# Nanobody swaps against a Lentimonas protein

The target is an unannotated protein, or possibly one domain of it, from an unclassified Lentimonas.

Target sequence: MSSASTYKTTTAPHRRSTPKPKEFTPTAANIQALREALSLSKAAFAREVGVSPASINNWEKKTGTLNIHPDSLKKLKRLYESKEQ

Starting nanobody, numbered sequentially along the chain: QVQLVESGGGSVQAGGSLRLSCAASGRTSSILFMAWFRQAPGKERENVAVIIRRTGRTYYAESVKGRFTISRDNAKNTVYLQMNSLKPEDTAVYYCAAVSRLLGDLFAAGNYSYWGQGTQVTVSS

Predicted starting complex, target first:
């Protein structure tokens, strides 16, 4: 992980090289947290990600890294890269 | 912008308890996630706990689950870390962190925008 220490709360910003892109880490906690932060039900979140609600339910209860299709990973990345919250 | 100030660190014997506080000021209503991280000498900064500000849902590192509790007081814009059954391996500088955007990884320090100065916790055997 190479971007962990880019900013502190007290440091005035200086123009620097572009930070590394953020990647989605496919775990149950990260899926659940994204869905809850978006205020989406499992069904609504499933529609955004392009999977069934059963898939969301299964993802949120598994341990370790999830096996998520690349198309769904792209949609997950789009959700958390939204500029507006 | 958000400013974070930690307090409550100190020295305690193994088995003891400490409660850390993190007071947030500034644009606190935009905060989506707050977290505690820690860094022991010679180690990388690691997540301890995360809380979703709006819902109060929490997540814990396996090494602290059942012993540490993250909580919030939204009226005071403060989060807490209650640390029970402390062990020498919990010795570290503890940092409060916050972010005002959605994340793809809640547990990566590099995804957090705002940081406190840190507070030392020392647990002696």
């Amino acid at each position: 992980m190479s971007s962990a220490s880019t900013y502190k709360t007290t440091t005035a910003p200086h123009r620097r090289s572009t930070p590394k892109p953020k990647e989605f880490t496919p775990t149950a906690a990260n899926i659940q947290a994204l869905r809850e932060a978006l205020s989406l039900s499992k069904a609504a979140f499933a529609r955004e990600v392009g999977v069934s609600p059963a898939s969301i339910n299964n993802w949120e209860k598994k341990t370790g890294t999830l096996n998520i299709h690349p198309d769904s990973l792209k949609k997950l990345k789009r959700l958390y890269e939204s500029k507006e919250q | 912008q958000v400013q974070l100030v930690e307090s409550g660190g100190g020295s305690v014997q193994a088995g003891g308890s400490l409660r850390l506080s993190c007071a947030a000021s500034g644009r606190t209503s935009s905060i989506l996630f707050m977290a505690w991280f820690r860094q022991a000498p010679g180690k990388e900064r690691e997540n301890v706990a995360v809380i979703i500000r709006r819902t109060g849902r929490t997540y814990y590192a396996e090494s602290v689950k059942g012993r540490f509790t993250i909580s919030r007081d939204n009226a005071k814009n403060t989060v807490y870390l209650q640390m029970n059954s402390l062990k020498p391996e919990d010795t570290a500088v503890y940092y409060c962190a916050a972010v005002s955007r959605l994340l793809g990884d809640l547990f990566a320090a590099g995804n957090y925008s705002y940081w406190g100065q840190g507070t030392q916790v020392t647990v002696s055997s």

Every structure and binding outcome here comes from computed models of the complex, not from measurement.

## 1. Positions 105 and 107

In the binder's CDR3, D105 hydrogen-bonds to target T25, and F107 rests on target A29. Swap D to H at position 105 and F to R at position 107: keep or toss, on predicted binding?

Prediction: Toss; modelled binding is much worse than for the starting design, the current parent.

The candidate finds no reliable placement. Losing an acidic hydrogen-bond acceptor could hurt, as could putting a charge against alanine, but the swaps cannot be judged separately.

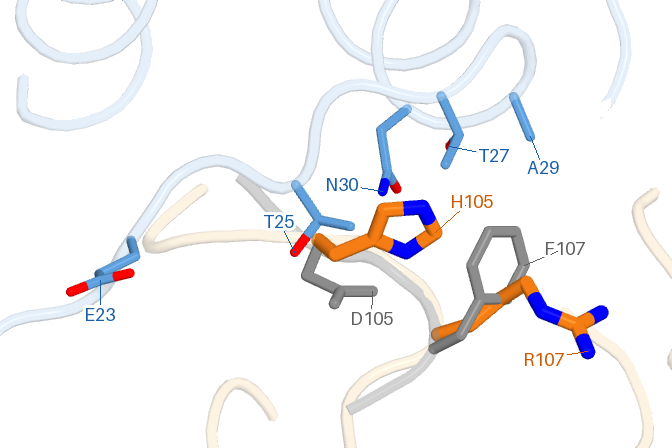
D to H at position 105 and F to R at position 107, overlaid on the parent's pose near target T25 and A29, with old side chains gray, new ones orange and target residues blue. Each close-up shows one of several predicted models, with close polar atoms joined by dashes; the text goes by what most predictions agree on, which may be fewer bonds.

## 2. Position 104

Binder G104, in CDR3, makes a backbone-to-backbone hydrogen bond with target T25. Is it correct to say that G to D at position 104 outperforms the parent in predicted binding?

Prediction: Incorrect; it underperforms in the model.

D104 keeps that bond, meets target F24 and Y80, and bonds to N30 through its backbone. However, the binder moves and its D105 loses the bond to T25. A charged side chain probably fits poorly beside these aromatic rings.

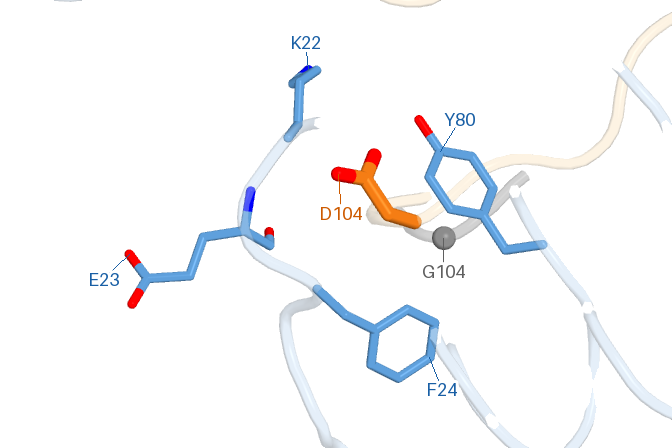
G to D at position 104, with target K22, E23, F24 and Y80.

## 3. Positions 102 and 103

In CDR3, L102 lies against target L34, A37, L38 and Y80, while L103 only grazes L34 and Y80. What would you expect from L to F at position 102 together with L to Y at position 103?

Prediction: Expect stronger binding, probably. This candidate becomes the parent.

The binder resettles, with F102 among target F24, N30, A33, L34 and Y80 and its backbone bonded to Q85. Y103 reaches target P19 and pairs backbones with K22. An aromatic ring plausibly fills the largely hydrophobic patch better, though neither swap can take sole credit.

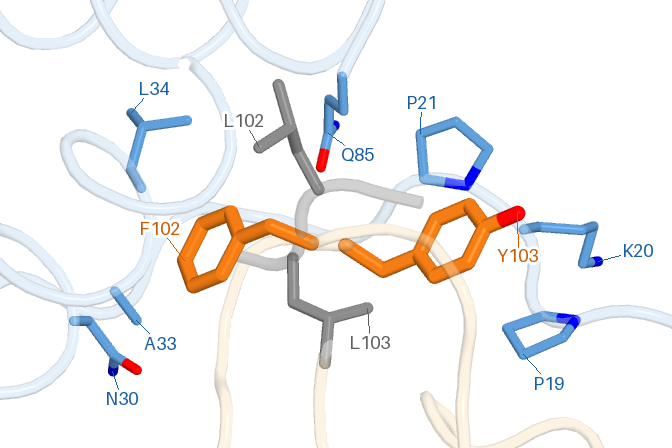
L to F at position 102 and L to Y at position 103, with target P19, N30, A33, L34 and Q85.

## 4. Position 33

Binder F33, in CDR1, sits against target A33. True or false: F to Y at position 33 makes the nanobody a weaker predicted binder.

Prediction: True, it becomes much weaker in the model.

Y33 still touches A33, but the binder shifts. Its R54 loses a hydrogen bond to target S39, and its R57 loses a salt bridge to E36. The added hydroxyl may be hard to accommodate against this nonpolar part of the helix.

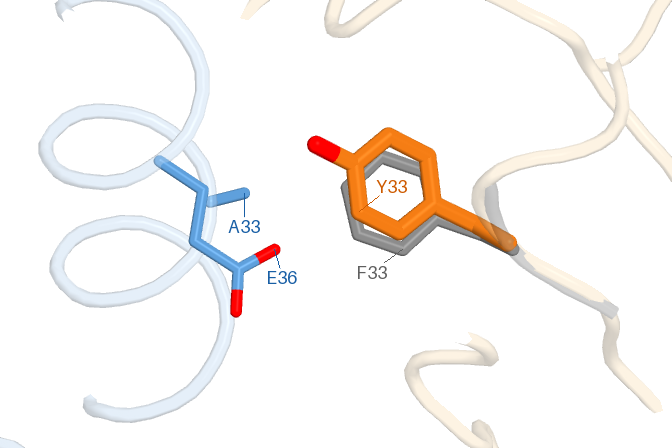
F to Y at position 33, with the parent overlaid on the new pose beside target A33 and E36.

## 5. Positions 54 and 112

R54 in CDR2 hydrogen-bonds to target S39, and Y112 in CDR3 brushes target P19. How is R to G at position 54 with Y to L at position 112 predicted to fare?

Prediction: It fares far worse than the parent.

No dependable complex emerges. Glycine has no side chain to reach S39, but losing the tyrosine might also unsettle CDR3, so the cause stays open.

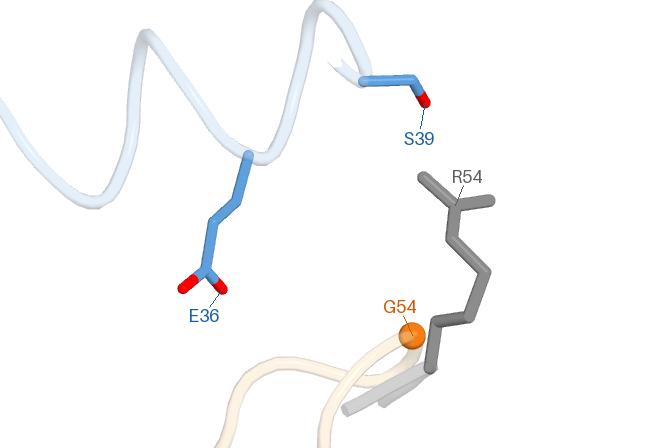
R to G at position 54, overlaid on the parent's pose near target E36 and S39.

## 6. Position 103

Binder Y103 touches target P19 and shares a backbone hydrogen bond with K22. Y to P at position 103: keep or toss, on predicted binding?

Prediction: Keep; modelled binding improves, and this is the new parent.

The binder adjusts, and the P103 backbone bonds to target Y80. Binder I52 regains contact with target A33, although D105 loses its bond to T25. Proline restricts the backbone and may hold CDR3 in a shape that suits this surface.

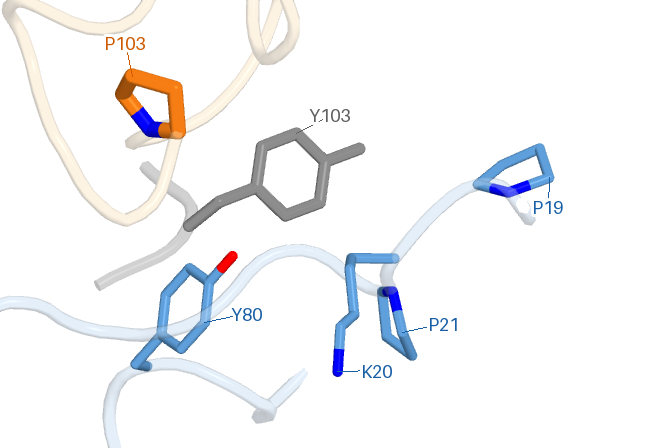
Y to P at position 103, with target P19, K20, P21 and Y80.

## 7. Positions 59 and 105

Y59 in CDR2 covers target A29 and hydrogen-bonds to Q32. Binder D105 touches target T25 and bonds to N30. Is it correct to say that Y to L at position 59 with D to E at position 105 outperforms the parent in predicted binding?

Prediction: Incorrect; it underperforms by a wide margin in the model.

The docking is too uncertain to give contacts. Leucine lacks the hydroxyl for Q32, and glutamate may be too long for N30. Either could be responsible.

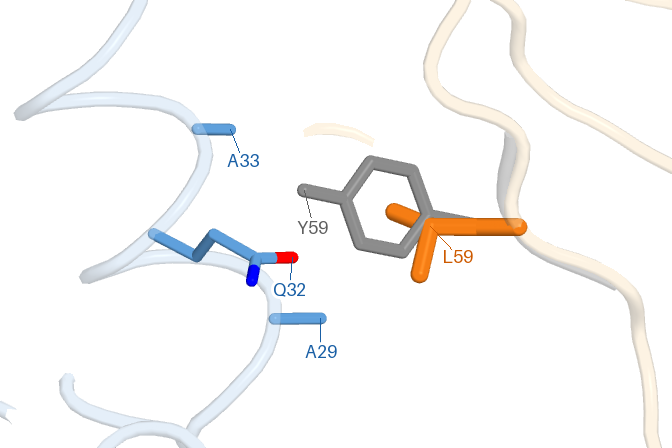
Y to L at position 59, overlaid on the parent's pose near target A29, Q32 and A33.

## 8. Position 109

A109, in CDR3, has no lasting contact with the target. What would you expect from A to P at position 109?

Prediction: Expect roughly unchanged binding. The parent stays.

P109 also stays clear of the target. Binder N111 gains a hydrogen bond to target Y80, without evident benefit. This part of the loop seems to tolerate proline.

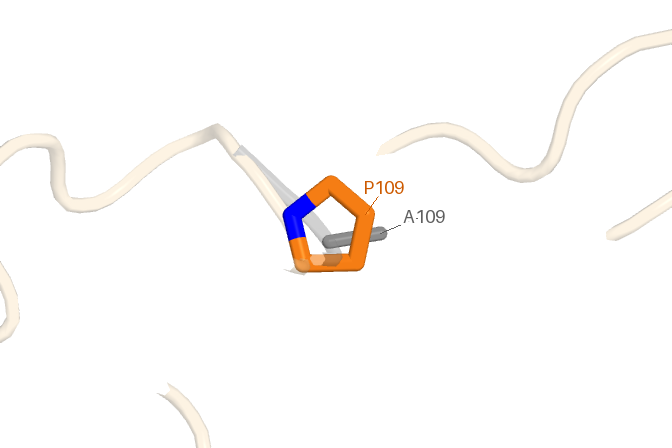
A to P at position 109, with no target residue close enough to draw.

## 9. Positions 103 and 109

The binder's P103 backbone bonds to target Y80, while A109 lies off the interface. True or false: P to Y at position 103 with A to P at position 109 makes a weaker predicted binder.

Prediction: True, it becomes weaker in the model.

Y103 only skims target K20 through E23 and Y80, and binder R101 leaves target Q85. Since the swap at 109 is neutral alone, losing P103 is the likelier cause.

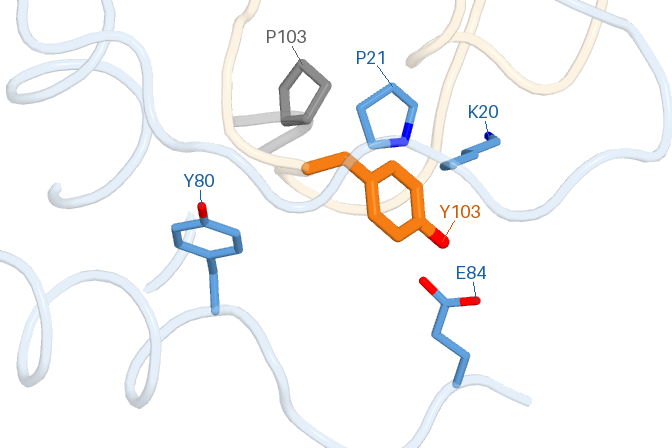
P to Y at position 103, with the parent overlaid on the new pose near target K20, P21, Y80 and E84.

## 10. Position 54

Binder R54 hydrogen-bonds to target S39 and the backbone of E36. Briefly, how is R to K at position 54 predicted to fare against the parent?

Prediction: It fares about equally, and is not carried forward.

K54 keeps the S39 bond and now meets target A37, bonding to its backbone. Another long, positive hydrogen-bond donor apparently serves just as well at this helix end.

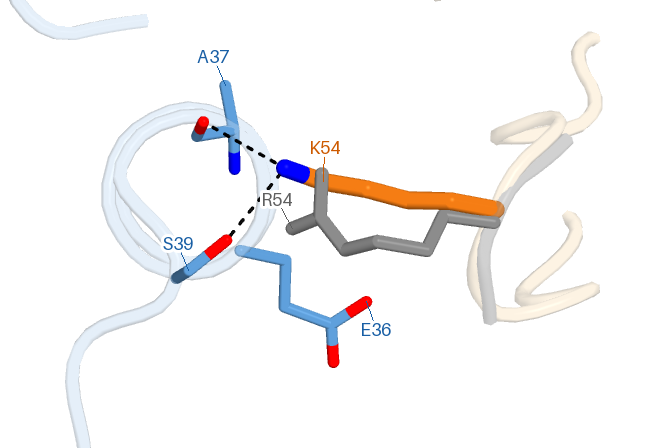
R to K at position 54, with target E36, A37 and S39.

## 11. Positions 103 and 106

In CDR3, P103 bonds to target Y80. L106 contacts target A29 and A33, and its backbone bonds to N30. P to Y at position 103 plus L to I at position 106: keep or toss, on predicted binding?

Prediction: Either. Modelled binding is about the same, so the parent stands.

I106 keeps N30 and A33 but loses A29, and Y103 makes only glancing contacts. Binder D105 regains its bond to target T25 while other contacts drop away. The contacts do not explain why this evens out.

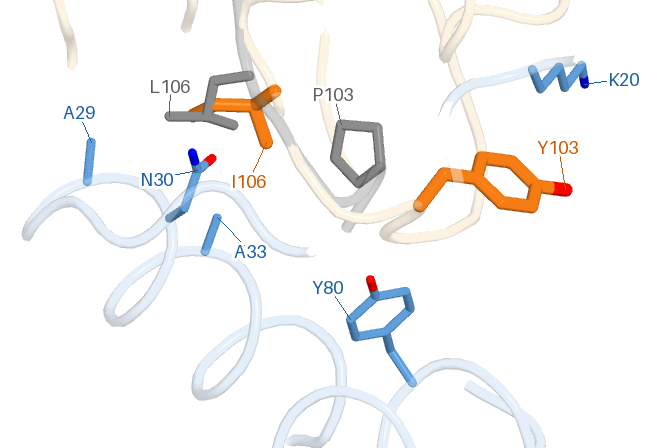
P to Y at position 103 and L to I at position 106, with the parent overlaid on the new pose near target K20, A29, N30, A33 and Y80.

## 12. Positions 54 and 111

Binder R54 bonds to target E36 and S39, and N111 in CDR3 leans on target K22. Is it correct to say that R to K at position 54 with N to D at position 111 outperforms the parent in predicted binding?

Prediction: Incorrect; it falls far behind in the model.

D111 stays by K22, but the binder moves. K54 loses its hold on the target, and binder L32 and F33 leave target A37. Lysine alone is tolerated, which casts suspicion on the aspartate.

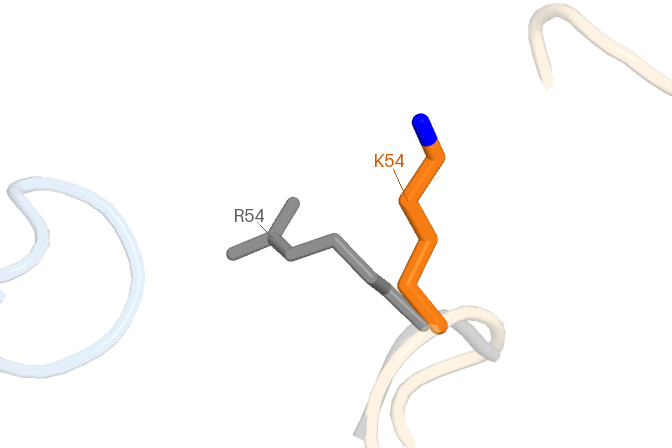
R to K at position 54, with the parent overlaid on the new pose and no target residue close enough to draw.

## 13. Position 111

Binder N111 lies against the positively charged target K22. What would you expect from N to D at position 111 alone?

Prediction: Expect much weaker binding, likely.

D111 touches K22 without forming a salt bridge. Again the binder shifts, taking L32 and F33 off target A37 and I52 off E36. This swap is enough to do the damage, perhaps because the charge alters how CDR3 sits.

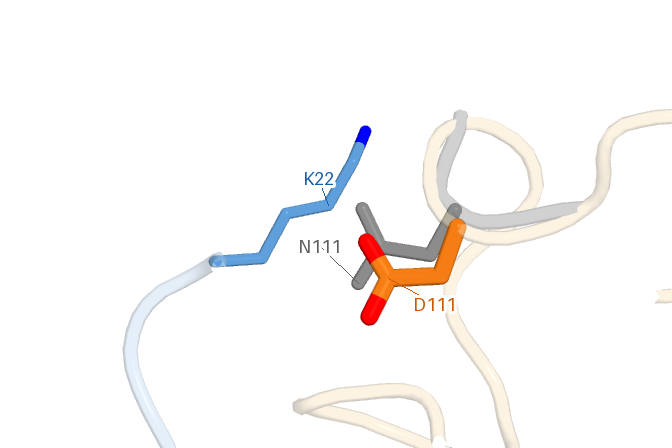
N to D at position 111, with the parent overlaid on the new pose beside target K22.

## 14. Position 106

Binder L106 spans target A29 and A33, with a backbone bond to N30. True or false: L to I at position 106 alone makes a weaker predicted binder.

Prediction: True, it becomes weaker in the model.

I106 retains N30 and A33 but misses A29. Isoleucine branches nearer the backbone and may cover the helix less well. The cost seems to depend on the surrounding loop, since candidate 11, which also has Y103, matches the parent.

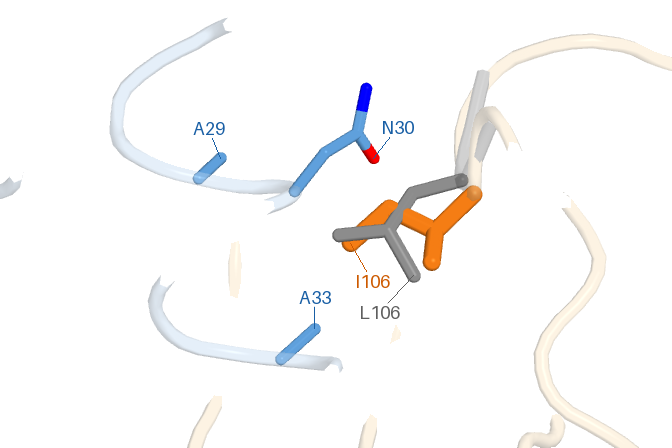
L to I at position 106, with target A29, N30 and A33.

## 15. Positions 54 and 103

Binder R54 bonds to target E36 and S39, and P103 to target Y80. In short, how is R to K at position 54 with P to Y at position 103 predicted to fare?

Prediction: It fares worse than the parent.

K54 holds only S39, and Y103 exchanges the Y80 bond for contact with target P19. Binder D105 switches its hydrogen bond from target N30 to T25. With lysine neutral alone, the missing proline probably matters more.

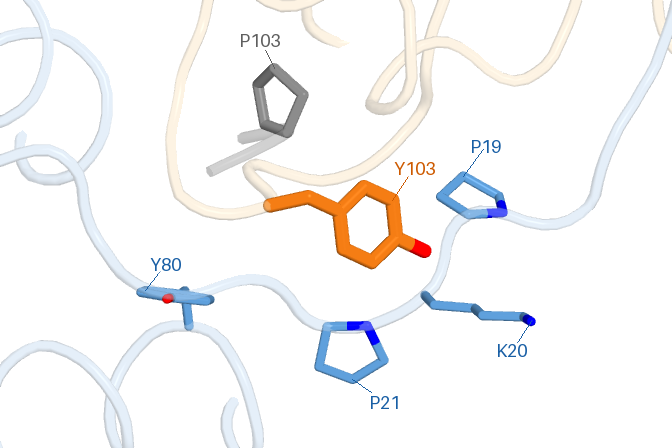
P to Y at position 103, with target P19, K20, P21 and Y80.

## 16. Positions 52 and 103

I52 in CDR2 nestles against target A33 and E36, and binder P103 bonds to target Y80. I to V at position 52 plus P to Y at position 103: keep or toss, on predicted binding?

Prediction: Toss; modelled binding worsens.

The shorter V52 hardly reaches E36, and binder R54 and T55 lose their bonds to it. Y103 keeps the Y80 bond and meets target K22 and E84. Tyrosine there already trails proline, so valine's share of the loss is unclear.

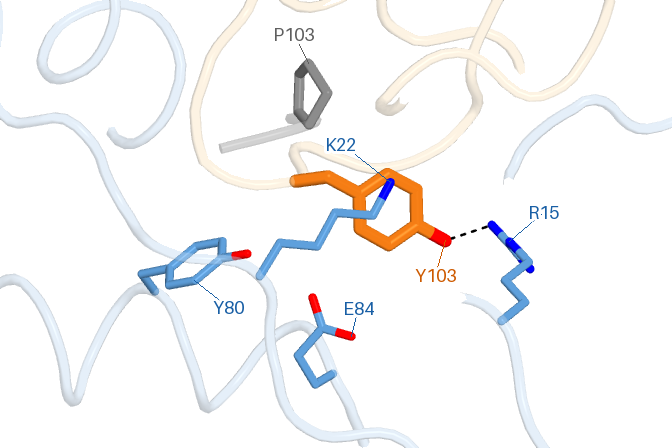
P to Y at position 103, with the parent overlaid on the new pose near target R15, K22, Y80 and E84.

## 17. Position 59

Binder Y59 rests on target A29 and hydrogen-bonds to Q32. Is it correct to say that Y to S at position 59 outperforms the parent in predicted binding?

Prediction: Incorrect; it underperforms severely in the model.

S59 loses Q32 and scarcely reaches A29. As the binder shifts, its contacts with target A37 and the bond from T55 to target E36 also go. The site probably needs both the ring's bulk and a hydroxyl held far out.

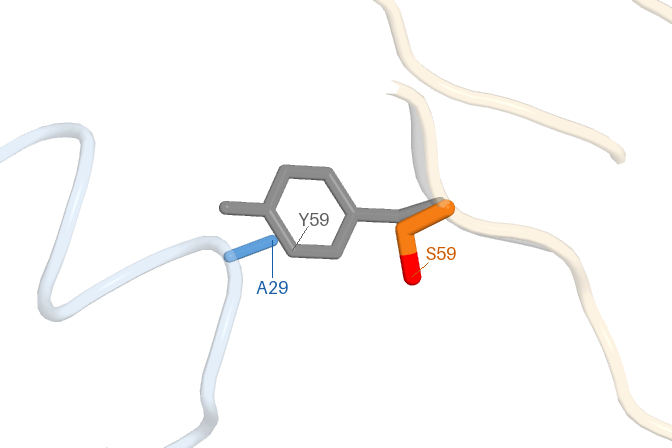
Y to S at position 59, with the parent overlaid on the new pose beside target A29.

## 18. Positions 54 and 109

Binder R54 bonds to target E36 and S39, while A109 makes no consistent contact. What would you expect from R to K at position 54 with A to P at position 109?

Prediction: Expect roughly unchanged binding. The parent is retained.

K54 bonds to target S39 and the A37 backbone, and P109 remains off the interface. These individually neutral swaps appear to act independently.

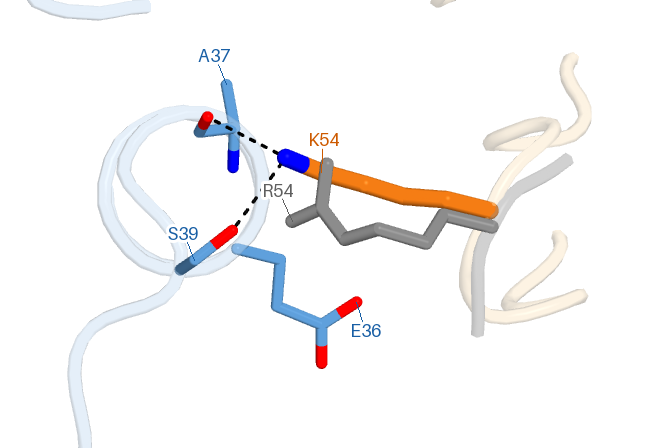
R to K at position 54, with target E36, A37 and S39.

## 19. Positions 55 and 102

T55 in CDR2 touches and hydrogen-bonds to target E36. Binder F102 sits among target F24, N30, A33, L34 and Y80, its backbone bonded to Q85. True or false: T to V at position 55 with F to M at position 102 makes a weaker predicted binder.

Prediction: True, it becomes weaker in the model.

V55 has no hydroxyl to offer E36. M102 keeps A33, L34 and Y80 and adds K83, but loses F24, N30 and Q85. Either the lost hydroxyl or the lost ring could account for the decline.

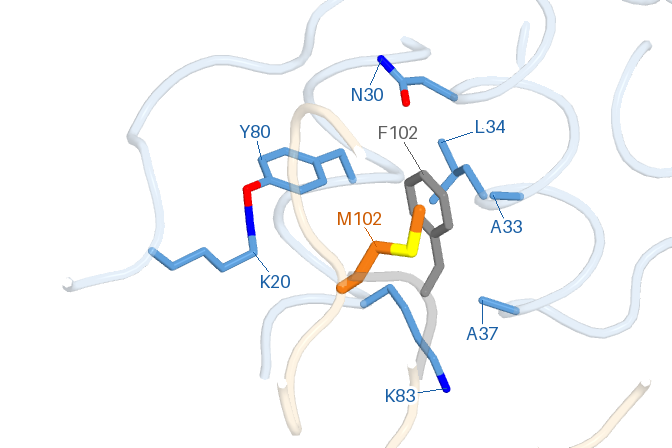
F to M at position 102, with target N30, A33, L34, A37, Y80 and K83.

## The best design and what the target wants

Candidate 6 is the best overall, with a confidently modelled interface and predicted binding far better than the start. It carries L to F at position 102 and L to P at position 103.

Final sequence: QVQLVESGGGSVQAGGSLRLSCAASGRTSSILFMAWFRQAPGKERENVAVIIRRTGRTYYAESVKGRFTISRDNAKNTVYLQMNSLKPEDTAVYYCAAVSRFPGDLFAAGNYSYWGQGTQVTVSS

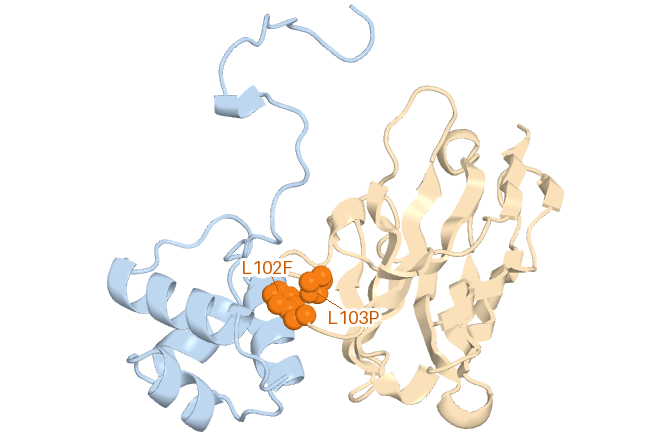
The whole final complex, with the target pale blue, the binder pale orange and the side chains that differ from the start as orange spheres.

The predictions favor a binder that covers the target helix from A29 to A37 while CDR3 reaches F24, T25 and Y80. In CDR3 they favor an aromatic F102 against the patch around target L34, a rigid P103, a small G104 and leucine at 106. D105 and F107, which meet target N30 and A29, seem worth keeping, though neither is tested alone.

In CDR1 and CDR2, the models favor nonpolar F33 against the target's alanines and a full-length tyrosine at 59 for A29 and Q32. Binder I52, T55 and R57 surround target E36 with packing, a hydrogen bond and a salt bridge, though their individual worth is not isolated. Position 54 accepts arginine or lysine for target S39, and position 109 accepts alanine or proline.

The predictions argue against aspartate at binder positions 104 or 111, an added hydroxyl at 33, and a small side chain at 59. They also favor checking swaps in combination, since effects within CDR3 do not always add up.